# A nanobody against a Fructobacillus DUF2969 protein, step by step

The target, a DUF2969 domain-containing protein from Fructobacillus: MSKKNQSFAVSLKKEGDLVKVFVDEREIGQIEENQGTFAGTLGKQVVIASAQSEDEALQAMLASYNLYY

The starting binder, a 125-residue nanobody: QVQLVESGGGLVQAGGSLRLSCAASGRTSSIYMMGWFRQAPGKEREFVAAIRSDGGTTYYADSVKGRFTISRDNAKNTVYLQMNSLKPEDTAVYYCAAAIRGLRSIMSASSWDYWGQGTQVTVSS

Predicted starting complex, target first:
Amino acid sequence: MSKKNQSFAVSLKKEGDLVKVFVDEREIGQIEENQGTFAGTLGKQVVIASAQSEDEALQAMLASYNLYY
Amino acid sequence: QVQLVESGGGLVQAGGSLRLSCAASGRTSSIYMMGWFRQAPGKEREFVAAIRSDGGTTYYADSVKGRFTISRDNAKNTVYLQMNSLKPEDTAVYYCAAAIRGLRSIMSASSWDYWGQGTQVTVSS
Repeated sequence: MSKKNQSFAVSLKKEGDLVKVFVDEREIGQIEENQGTFAGTLGKQVVIASAQSEDEALQAMLASYNLYY
Repeated sequence: QVQLVESGGGLVQAGGSLRLSCAASGRTSSIYMMGWFRQAPGKEREFVAAIRSDGGTTYYADSVKGRFTISRDNAKNTVYLQMNSLKPEDTAVYYCAAAIRGLRSIMSASSWDYWGQGTQVTVSS
């Protein structure tokens, strides 16, 4: 049975239109706003290209992060 | 139709701790995120921390990571901000905020729907 993956404590650092995303003091990826939508990238991989909100992009990134790491 | 009431502010020496509380009332079932912002004199209101109503994810500004912890009591619709290792630069009015609709940017005050009246935190050296 798959255990539900958990709450994350996430740190956010804004640099212009880019938001760097940290988990456990480690930068895991970034969110970039472009013309009203948000792209979430984990390392070099675009996990979500056009989220409607920063939180949506973050949730997609965290879901993918939990799967790989 | 949501009211937010902060408490717990005060004067504390550097290195000390305070715990802020924010009680939500009204139509609280529509709240999907609650958080804290702060505003020092002469500065813009800045993001501090946020927590999703589903209890899944907490978010922190880089400047407070490792020192502040946000938590939620689901039964009371109350969020807390535990502030440890306080520094004079943490001095500000702390505002509780709630979001009920699409929150475009967690770190932008303009994305949040409801606000409390604020509670003063003063950290003396």

The site has two main parts: a target strand spanning Phe8 to Lys14, and a helix carrying Glu54, Asp55, Leu58 and Gln59, with Glu33 and Phe38 nearby. The nanobody's CDR2 loop and adjoining framework pair with the strand, backbone to backbone, while CDR2 and CDR3 both reach the helix.

All structures and binding effects here are computed, not measured. Numbering is sequential along each chain, not by an antibody scheme. Every substitution is made in the template, the best binder so far, and residues are the binder's unless assigned to the target.

## Step 1: Arg52Asn/Ser105Thr

Computed binding goes down sharply, and the variant has no reliable pose. In the template, Arg52 of CDR2 forms a salt bridge with target Asp55 and lies against target Gln59, while Ser105 of CDR3 only grazes target Glu54. Short, neutral asparagine cannot supply that bridge, though either substitution could be responsible.

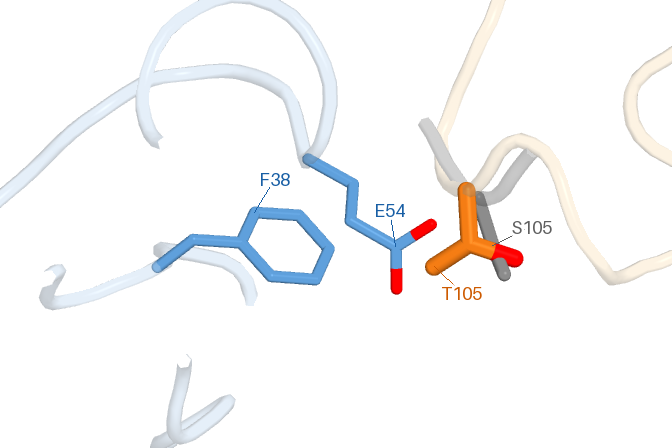
Ser105Thr overlaid on the template pose near target Phe38 and Glu54, with the old side chain gray, the new one orange and target residues blue. The close-ups each come from a single predicted structure, whose polar contacts are dashed; the description keeps to bonds found in a majority of the models.

## Step 2: Ser105Arg

This is predicted to destabilize the complex severely, leaving its geometry uncertain. Serine's faint contact with target Glu54 does not explain so large a loss. Perhaps the position has little room for a larger side chain, even one opposite in charge to that glutamate.

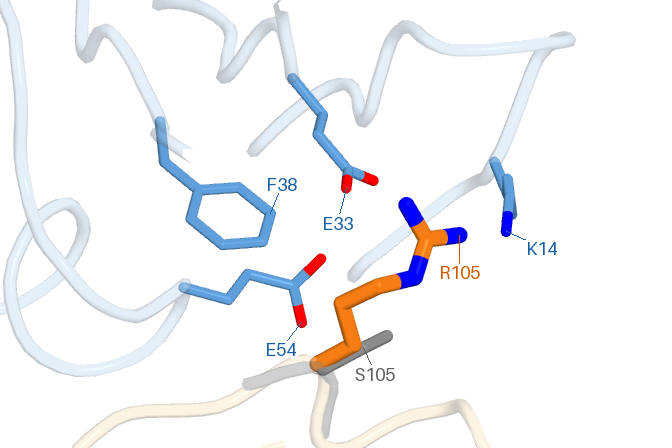
Ser105Arg overlaid on the template pose, with target Lys14, Glu33, Phe38 and Glu54.

## Step 3: Tyr59Asn/Leu103Arg

The pair comes out far behind in the prediction, without a dependable placement. Tyr59 of CDR2 normally covers target Val10, Leu12 and Leu58 and hydrogen-bonds to target Asp55 and Gln59. Asparagine probably leaves that hydrophobic patch bare. Leu103 of CDR3 only brushes the helix, but its replacement may also contribute.

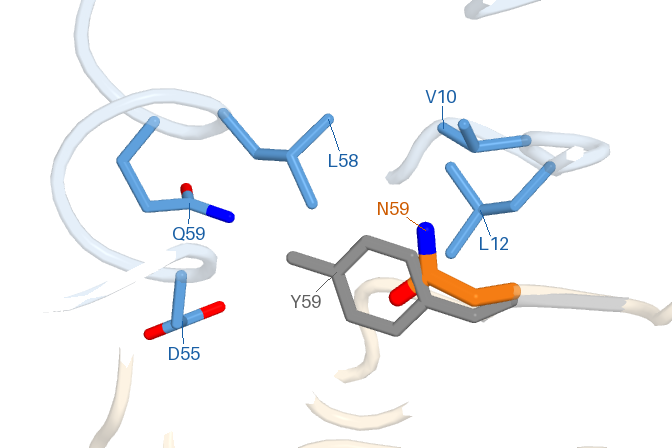
Tyr59Asn overlaid on the template pose, with target Val10, Leu12 and Leu58.

## Step 4: Tyr32Phe/Arg52Glu

The modelled interaction gets much weaker, and no clear pose emerges. Tyr32 of CDR1, which hardly reaches target Asp55, loses only a hydroxyl. The likelier problem is Glu52, which would face that aspartate with a like charge.

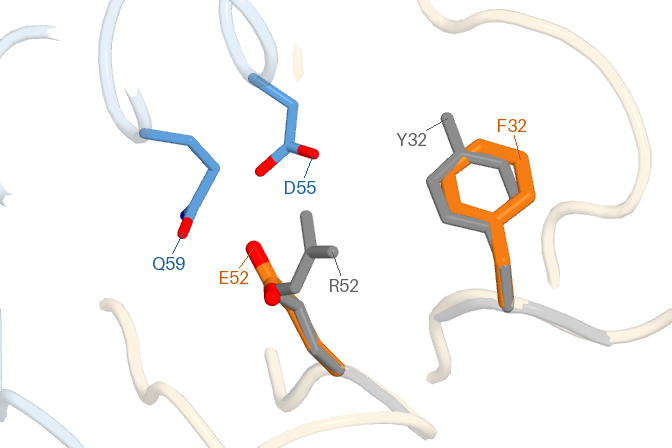
Arg52Glu and Tyr32Phe overlaid on the template pose, with target Asp55 and Gln59.

## Step 5: Arg52Tyr/Ile106Met

Computed binding is essentially unchanged, so the template stays. Tyr52 trades the salt bridge for hydrogen bonds to target Asp55 and Gln59, suggesting that a long, neutral donor can serve here. In CDR3, Met106 keeps the backbone hydrogen bond to target Glu54 but loses isoleucine's packing against target Asp55. Tyr59 gives up its bond to that aspartate and gains contact with target Leu62.

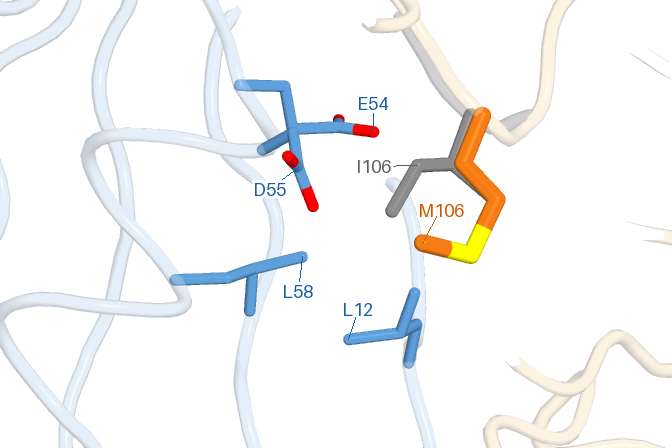
Ile106Met beside target Leu12, Glu54, Asp55 and Leu58.

## Step 6: Gly56Ile/Arg104Tyr

These are expected to hurt badly, and the binder cannot be placed with confidence. Gly56 of CDR2 pairs with target Phe8 through its backbone. Arg104 of CDR3 forms a salt bridge with target Glu33, bonds to the backbone of target Gly36 and rests on target Phe38. Tyrosine could mimic the packing but not the charge, a plausible source of the loss.

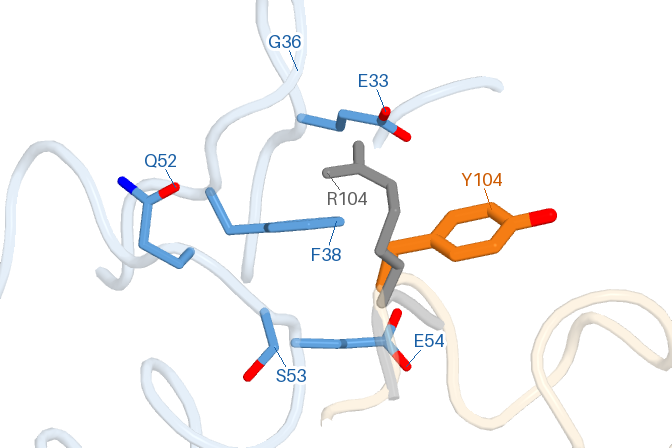
Arg104Tyr overlaid on the template pose, with target Glu33, Gly36 and Phe38.

## Step 7: Gly56Glu/Tyr59Gly

Computed binding falls steeply, with no trustworthy pose. Glycine removes the whole ring that covers the target's hydrophobic patch, and may also loosen the binder's pairing strand. The effect of Glu56 cannot be separated from this.

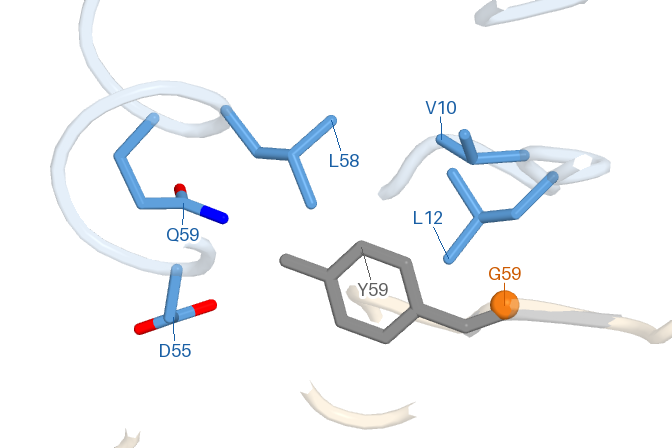
Tyr59Gly overlaid on the template pose, with target Val10, Leu12 and Leu58.

## Step 8: Tyr32His/Gly56Thr

This variant comes out ahead in the prediction and becomes the template. Thr56 keeps glycine's backbone bond to target Phe8, while His32 makes no persistent target contact. The contacts do not explain the gain. Threonine favors extended backbones and might steady the pairing, but neither substitution is tested alone here.

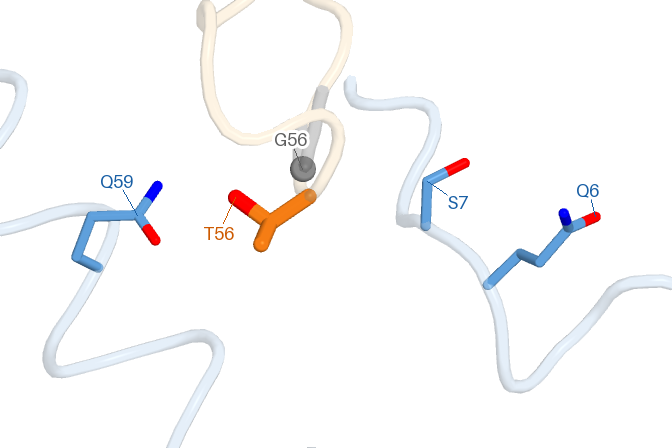
Gly56Thr near target Gln6, Ser7 and Gln59.

## Step 9: Arg52Ser

The modelled interaction becomes far weaker, and the pose is no longer well defined. This single substitution isolates position 52: serine is probably too short to reach target Asp55 and Gln59, as both arginine and tyrosine do.

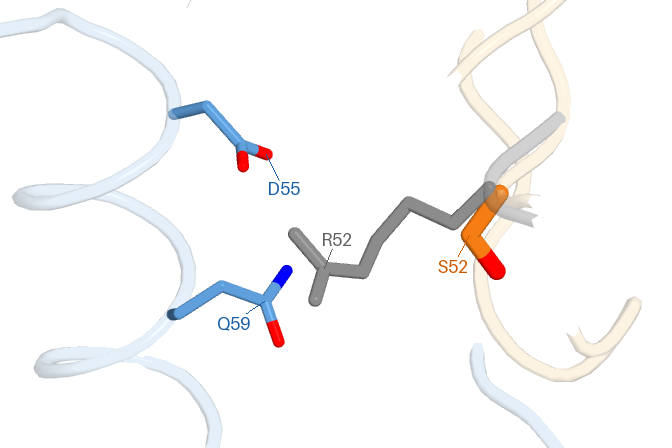
Arg52Ser overlaid on the template pose, with target Asp55 and Gln59.

## Step 10: Arg52Thr/Thr56Asn

The prediction puts this pair well behind, with no credible pose. Threonine, like serine, lacks the reach of Arg52, which could account for the result. Whether Asn56 would preserve the backbone bond to target Phe8 remains unknown.

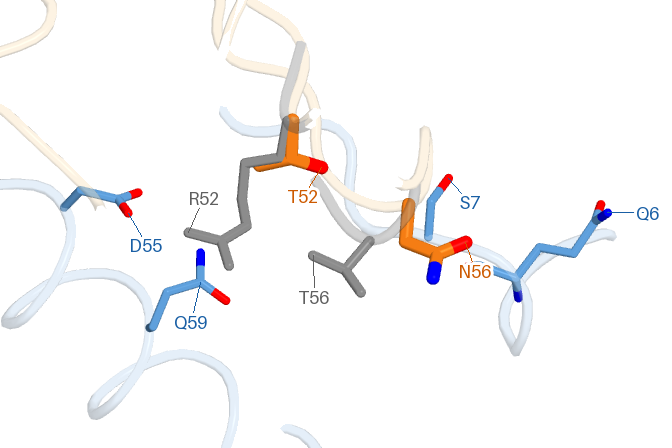
Thr56Asn and Arg52Thr overlaid on the template pose, with target Ser7, Asp55 and Gln59.

## Step 11: Arg52Ser/Thr57Arg

Strong destabilization is predicted, and the placement is unreliable. Thr57 of CDR2 hydrogen-bonds to target Gln59 in the template. An arginine there does not make up for Arg52Ser, so positive charge elsewhere in the loop seems insufficient.

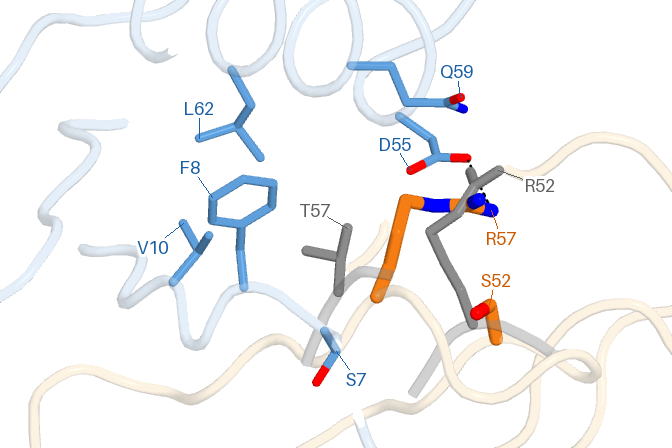
Thr57Arg and Arg52Ser, with target Phe8, Asp55, Gln59 and Leu62.

## Step 12: Ser105Tyr/Ile106Tyr

Computed binding drops a long way, again without a settled pose. Ile106 ordinarily lies against target Asp55 and bonds through its backbone to target Glu54. Two adjacent rings may crowd this stretch of CDR3, consistent with the tight space suspected at 105.

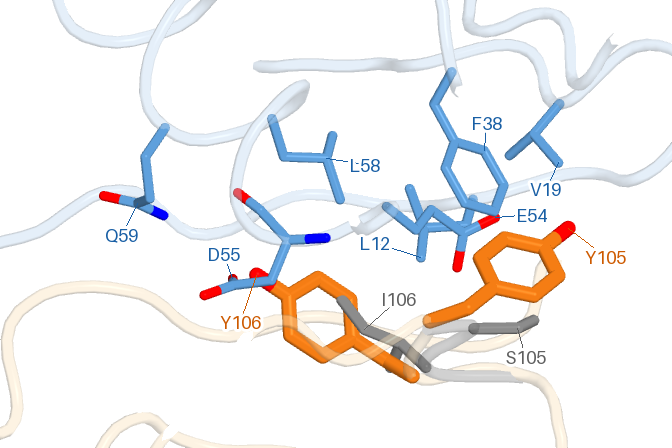
Ile106Tyr and Ser105Tyr overlaid on the template pose, with target Leu12, Phe38, Glu54 and Asp55.

## Step 13: Thr57Tyr/Gly102Pro

The pair is predicted to stabilize the complex and is carried forward. Tyr57 exchanges threonine's bond to target Gln59 for packing against target Phe8 and Leu62 and a hydrogen bond to target Asn66. Pro102 rests on target Asp55 and Glu56, where glycine had no lasting contact, and may stiffen CDR3. Either could drive the gain.

Neighbors adjust too: Arg52 gains a bond to target Gln59, and Gly55 and Thr58 engage target Ser7, while Met33 and Tyr59 lose contacts with target Asp55.

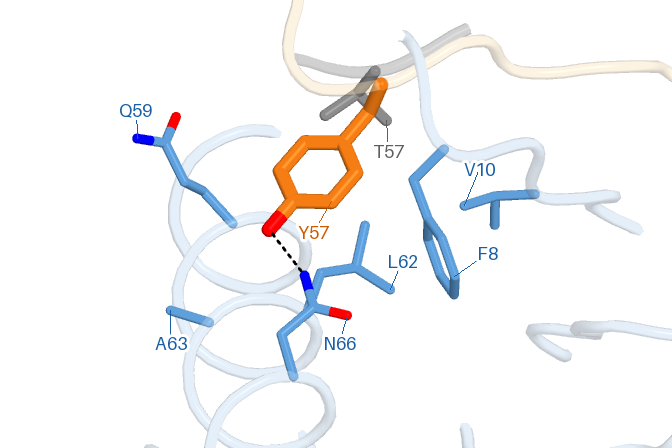
Thr57Tyr among target Phe8, Leu62 and Asn66.

## Step 14: Leu103Val

Computed binding goes up, making this the new template. Position 103 now hydrogen-bonds to target Asp55 through its backbone, and valine retains those bonds while shedding leucine's packing there. Arg104 recovers its bond to the backbone of target Gly36, although Ile106 stops packing against the aspartate. The smaller side chain may let the loop sit more comfortably.

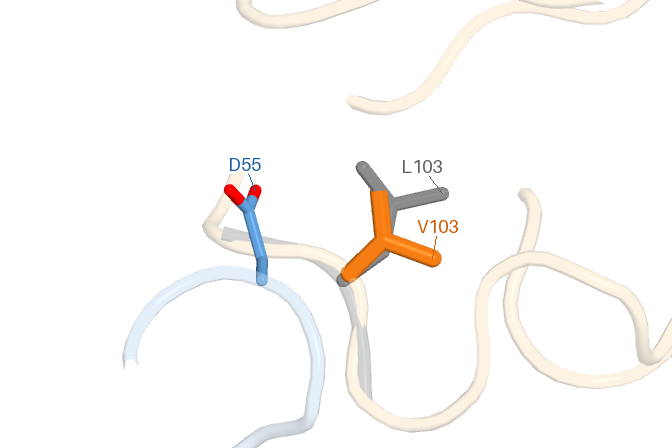
Leu103Val beside target Asp55.

## Step 15: Tyr59Leu/Arg104Gly

This combination is expected to hurt greatly. Leu59 still touches target Val10 and Leu58 but misses target Leu12. Gly104 keeps only the backbone bond to target Glu54, losing the contacts with target Glu33, Gly36 and Phe38. Tyr57 adds contacts along the helix, evidently too little to offset the two losses.

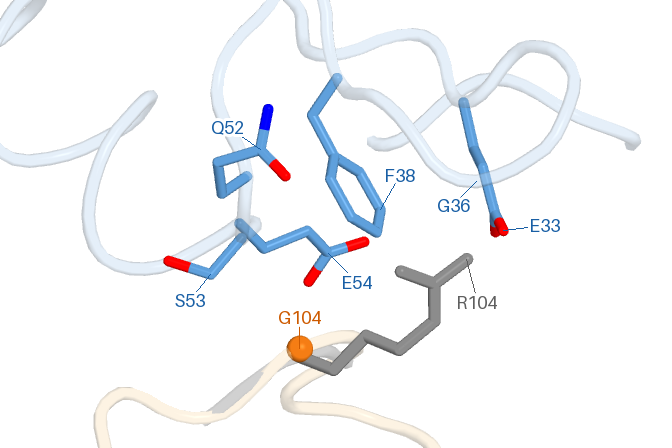
Arg104Gly, with target Glu33, Gly36, Phe38 and Glu54.

## Step 16: Arg52Lys/Arg104Trp

The modelled interaction weakens considerably. Lys52 bonds to target Gln59 but, despite its charge, forms no salt bridge with target Asp55. Trp104 still lies on target Phe38, yet loses the bonds to target Glu33 and Gly36, and Pro102 slips off target Glu56. Arginine's broad, charged tip, able to donate several hydrogen bonds, appears hard to imitate, although the two effects are entangled.

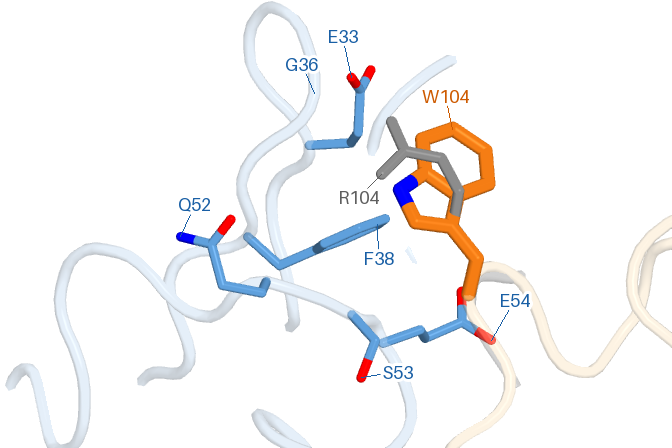
Arg104Trp, with target Glu33, Gly36 and Phe38.

## Step 17: His32Tyr

Restoring the original residue comes out far behind in the prediction. In the current template, His32 hydrogen-bonds to target Asp55, and tyrosine does not. Pro102 also loses its packing, and Val103 one backbone bond to that aspartate. The smaller histidine probably helps seat the remodelled CDR3, though this need not explain step 8.

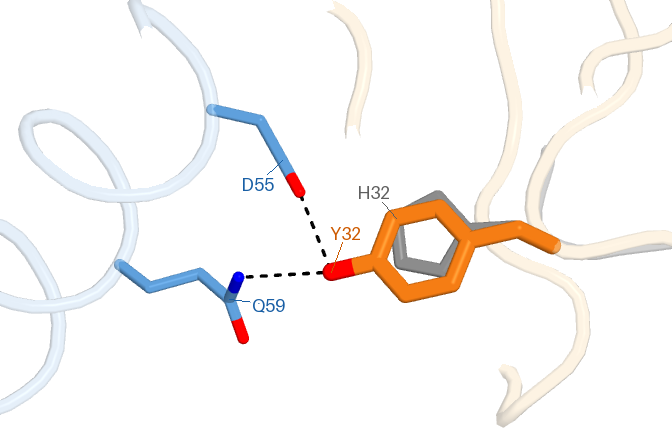
His32Tyr near target Asp55 and Gln59.

## Step 18: His32Tyr/Tyr57Thr

The double reversion is predicted to be highly destabilizing, and no convincing pose remains. Besides removing the histidine, it takes away the ring that covers target Phe8 and Leu62. Since His32Tyr is already costly alone, the share due to position 57 is unclear.

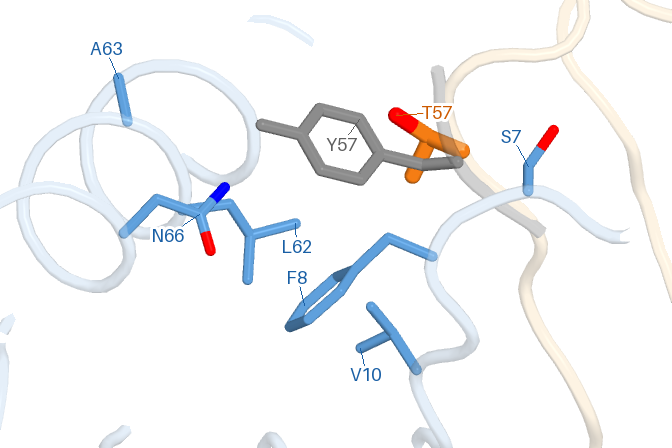
Tyr57Thr overlaid on the template pose, with target Phe8, Leu62 and Asn66.

## Step 19: Arg52Ser/Pro102Ser

Computed binding goes down, and the template is retained. Ser52 has no stable target contact, and Ser102 swaps proline's packing for a hydrogen bond to target Ser53. His32 gains packing against target Asp55, and Tyr59 against target Leu62. The loss is milder than with Arg52Ser in step 9, perhaps because the improved interface offers more support.

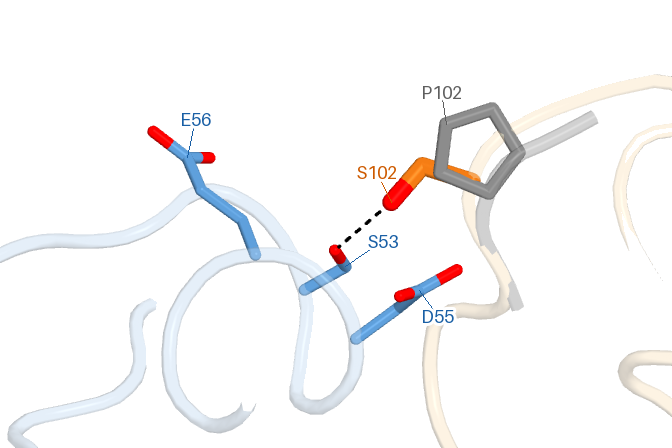
Pro102Ser, with target Ser53, Asp55 and Glu56.

## The resulting design

The best design comes from step 14 and carries Tyr32His/Gly56Thr/Thr57Tyr/Gly102Pro/Leu103Val. Its predicted binding is far stronger than that of the starting nanobody, and its interface is confidently modelled.

Its sequence: QVQLVESGGGLVQAGGSLRLSCAASGRTSSIHMMGWFRQAPGKEREFVAAIRSDGTYTYYADSVKGRFTISRDNAKNTVYLQMNSLKPEDTAVYYCAAAIRPVRSIMSASSWDYWGQGTQVTVSS

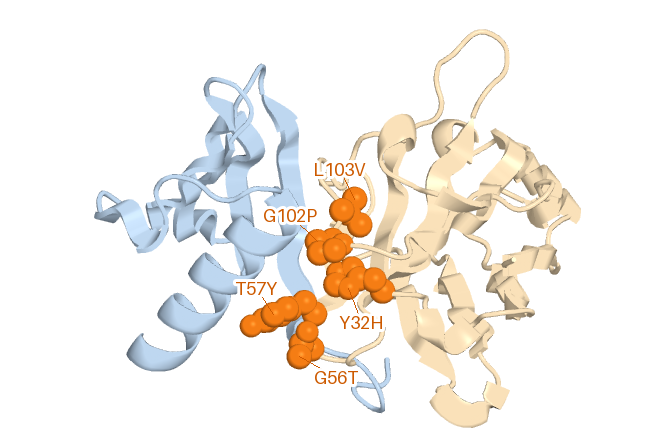
The whole final complex, with the target pale blue, the binder pale orange and side chains that differ from the start as orange spheres.

## What this target wants

The predictions favor backbone pairing of binder positions 56, 58, 60 and 62 with target Phe8, Val10 and Leu12, flanked by hydrophobic cover. Tyr57 lies over target Phe8 and Leu62, Tyr59 over target Val10, Leu12 and Leu58, and Met107 against target Leu12, Lys14 and Val19.

Around target Asp55, they favor a long hydrogen-bond donor at 52 (arginine, or possibly tyrosine), histidine at 32, and a compact Pro102 and Val103. Arginine at 104 suits the combination of target Glu33, Gly36 and Phe38.

They disfavor short or acidic residues at 52, enlarging Ser105, and returning Tyr32 beside the remodelled CDR3. Shrinking Tyr59 or replacing Arg104 also looks costly, though those changes are seen only alongside other substitutions.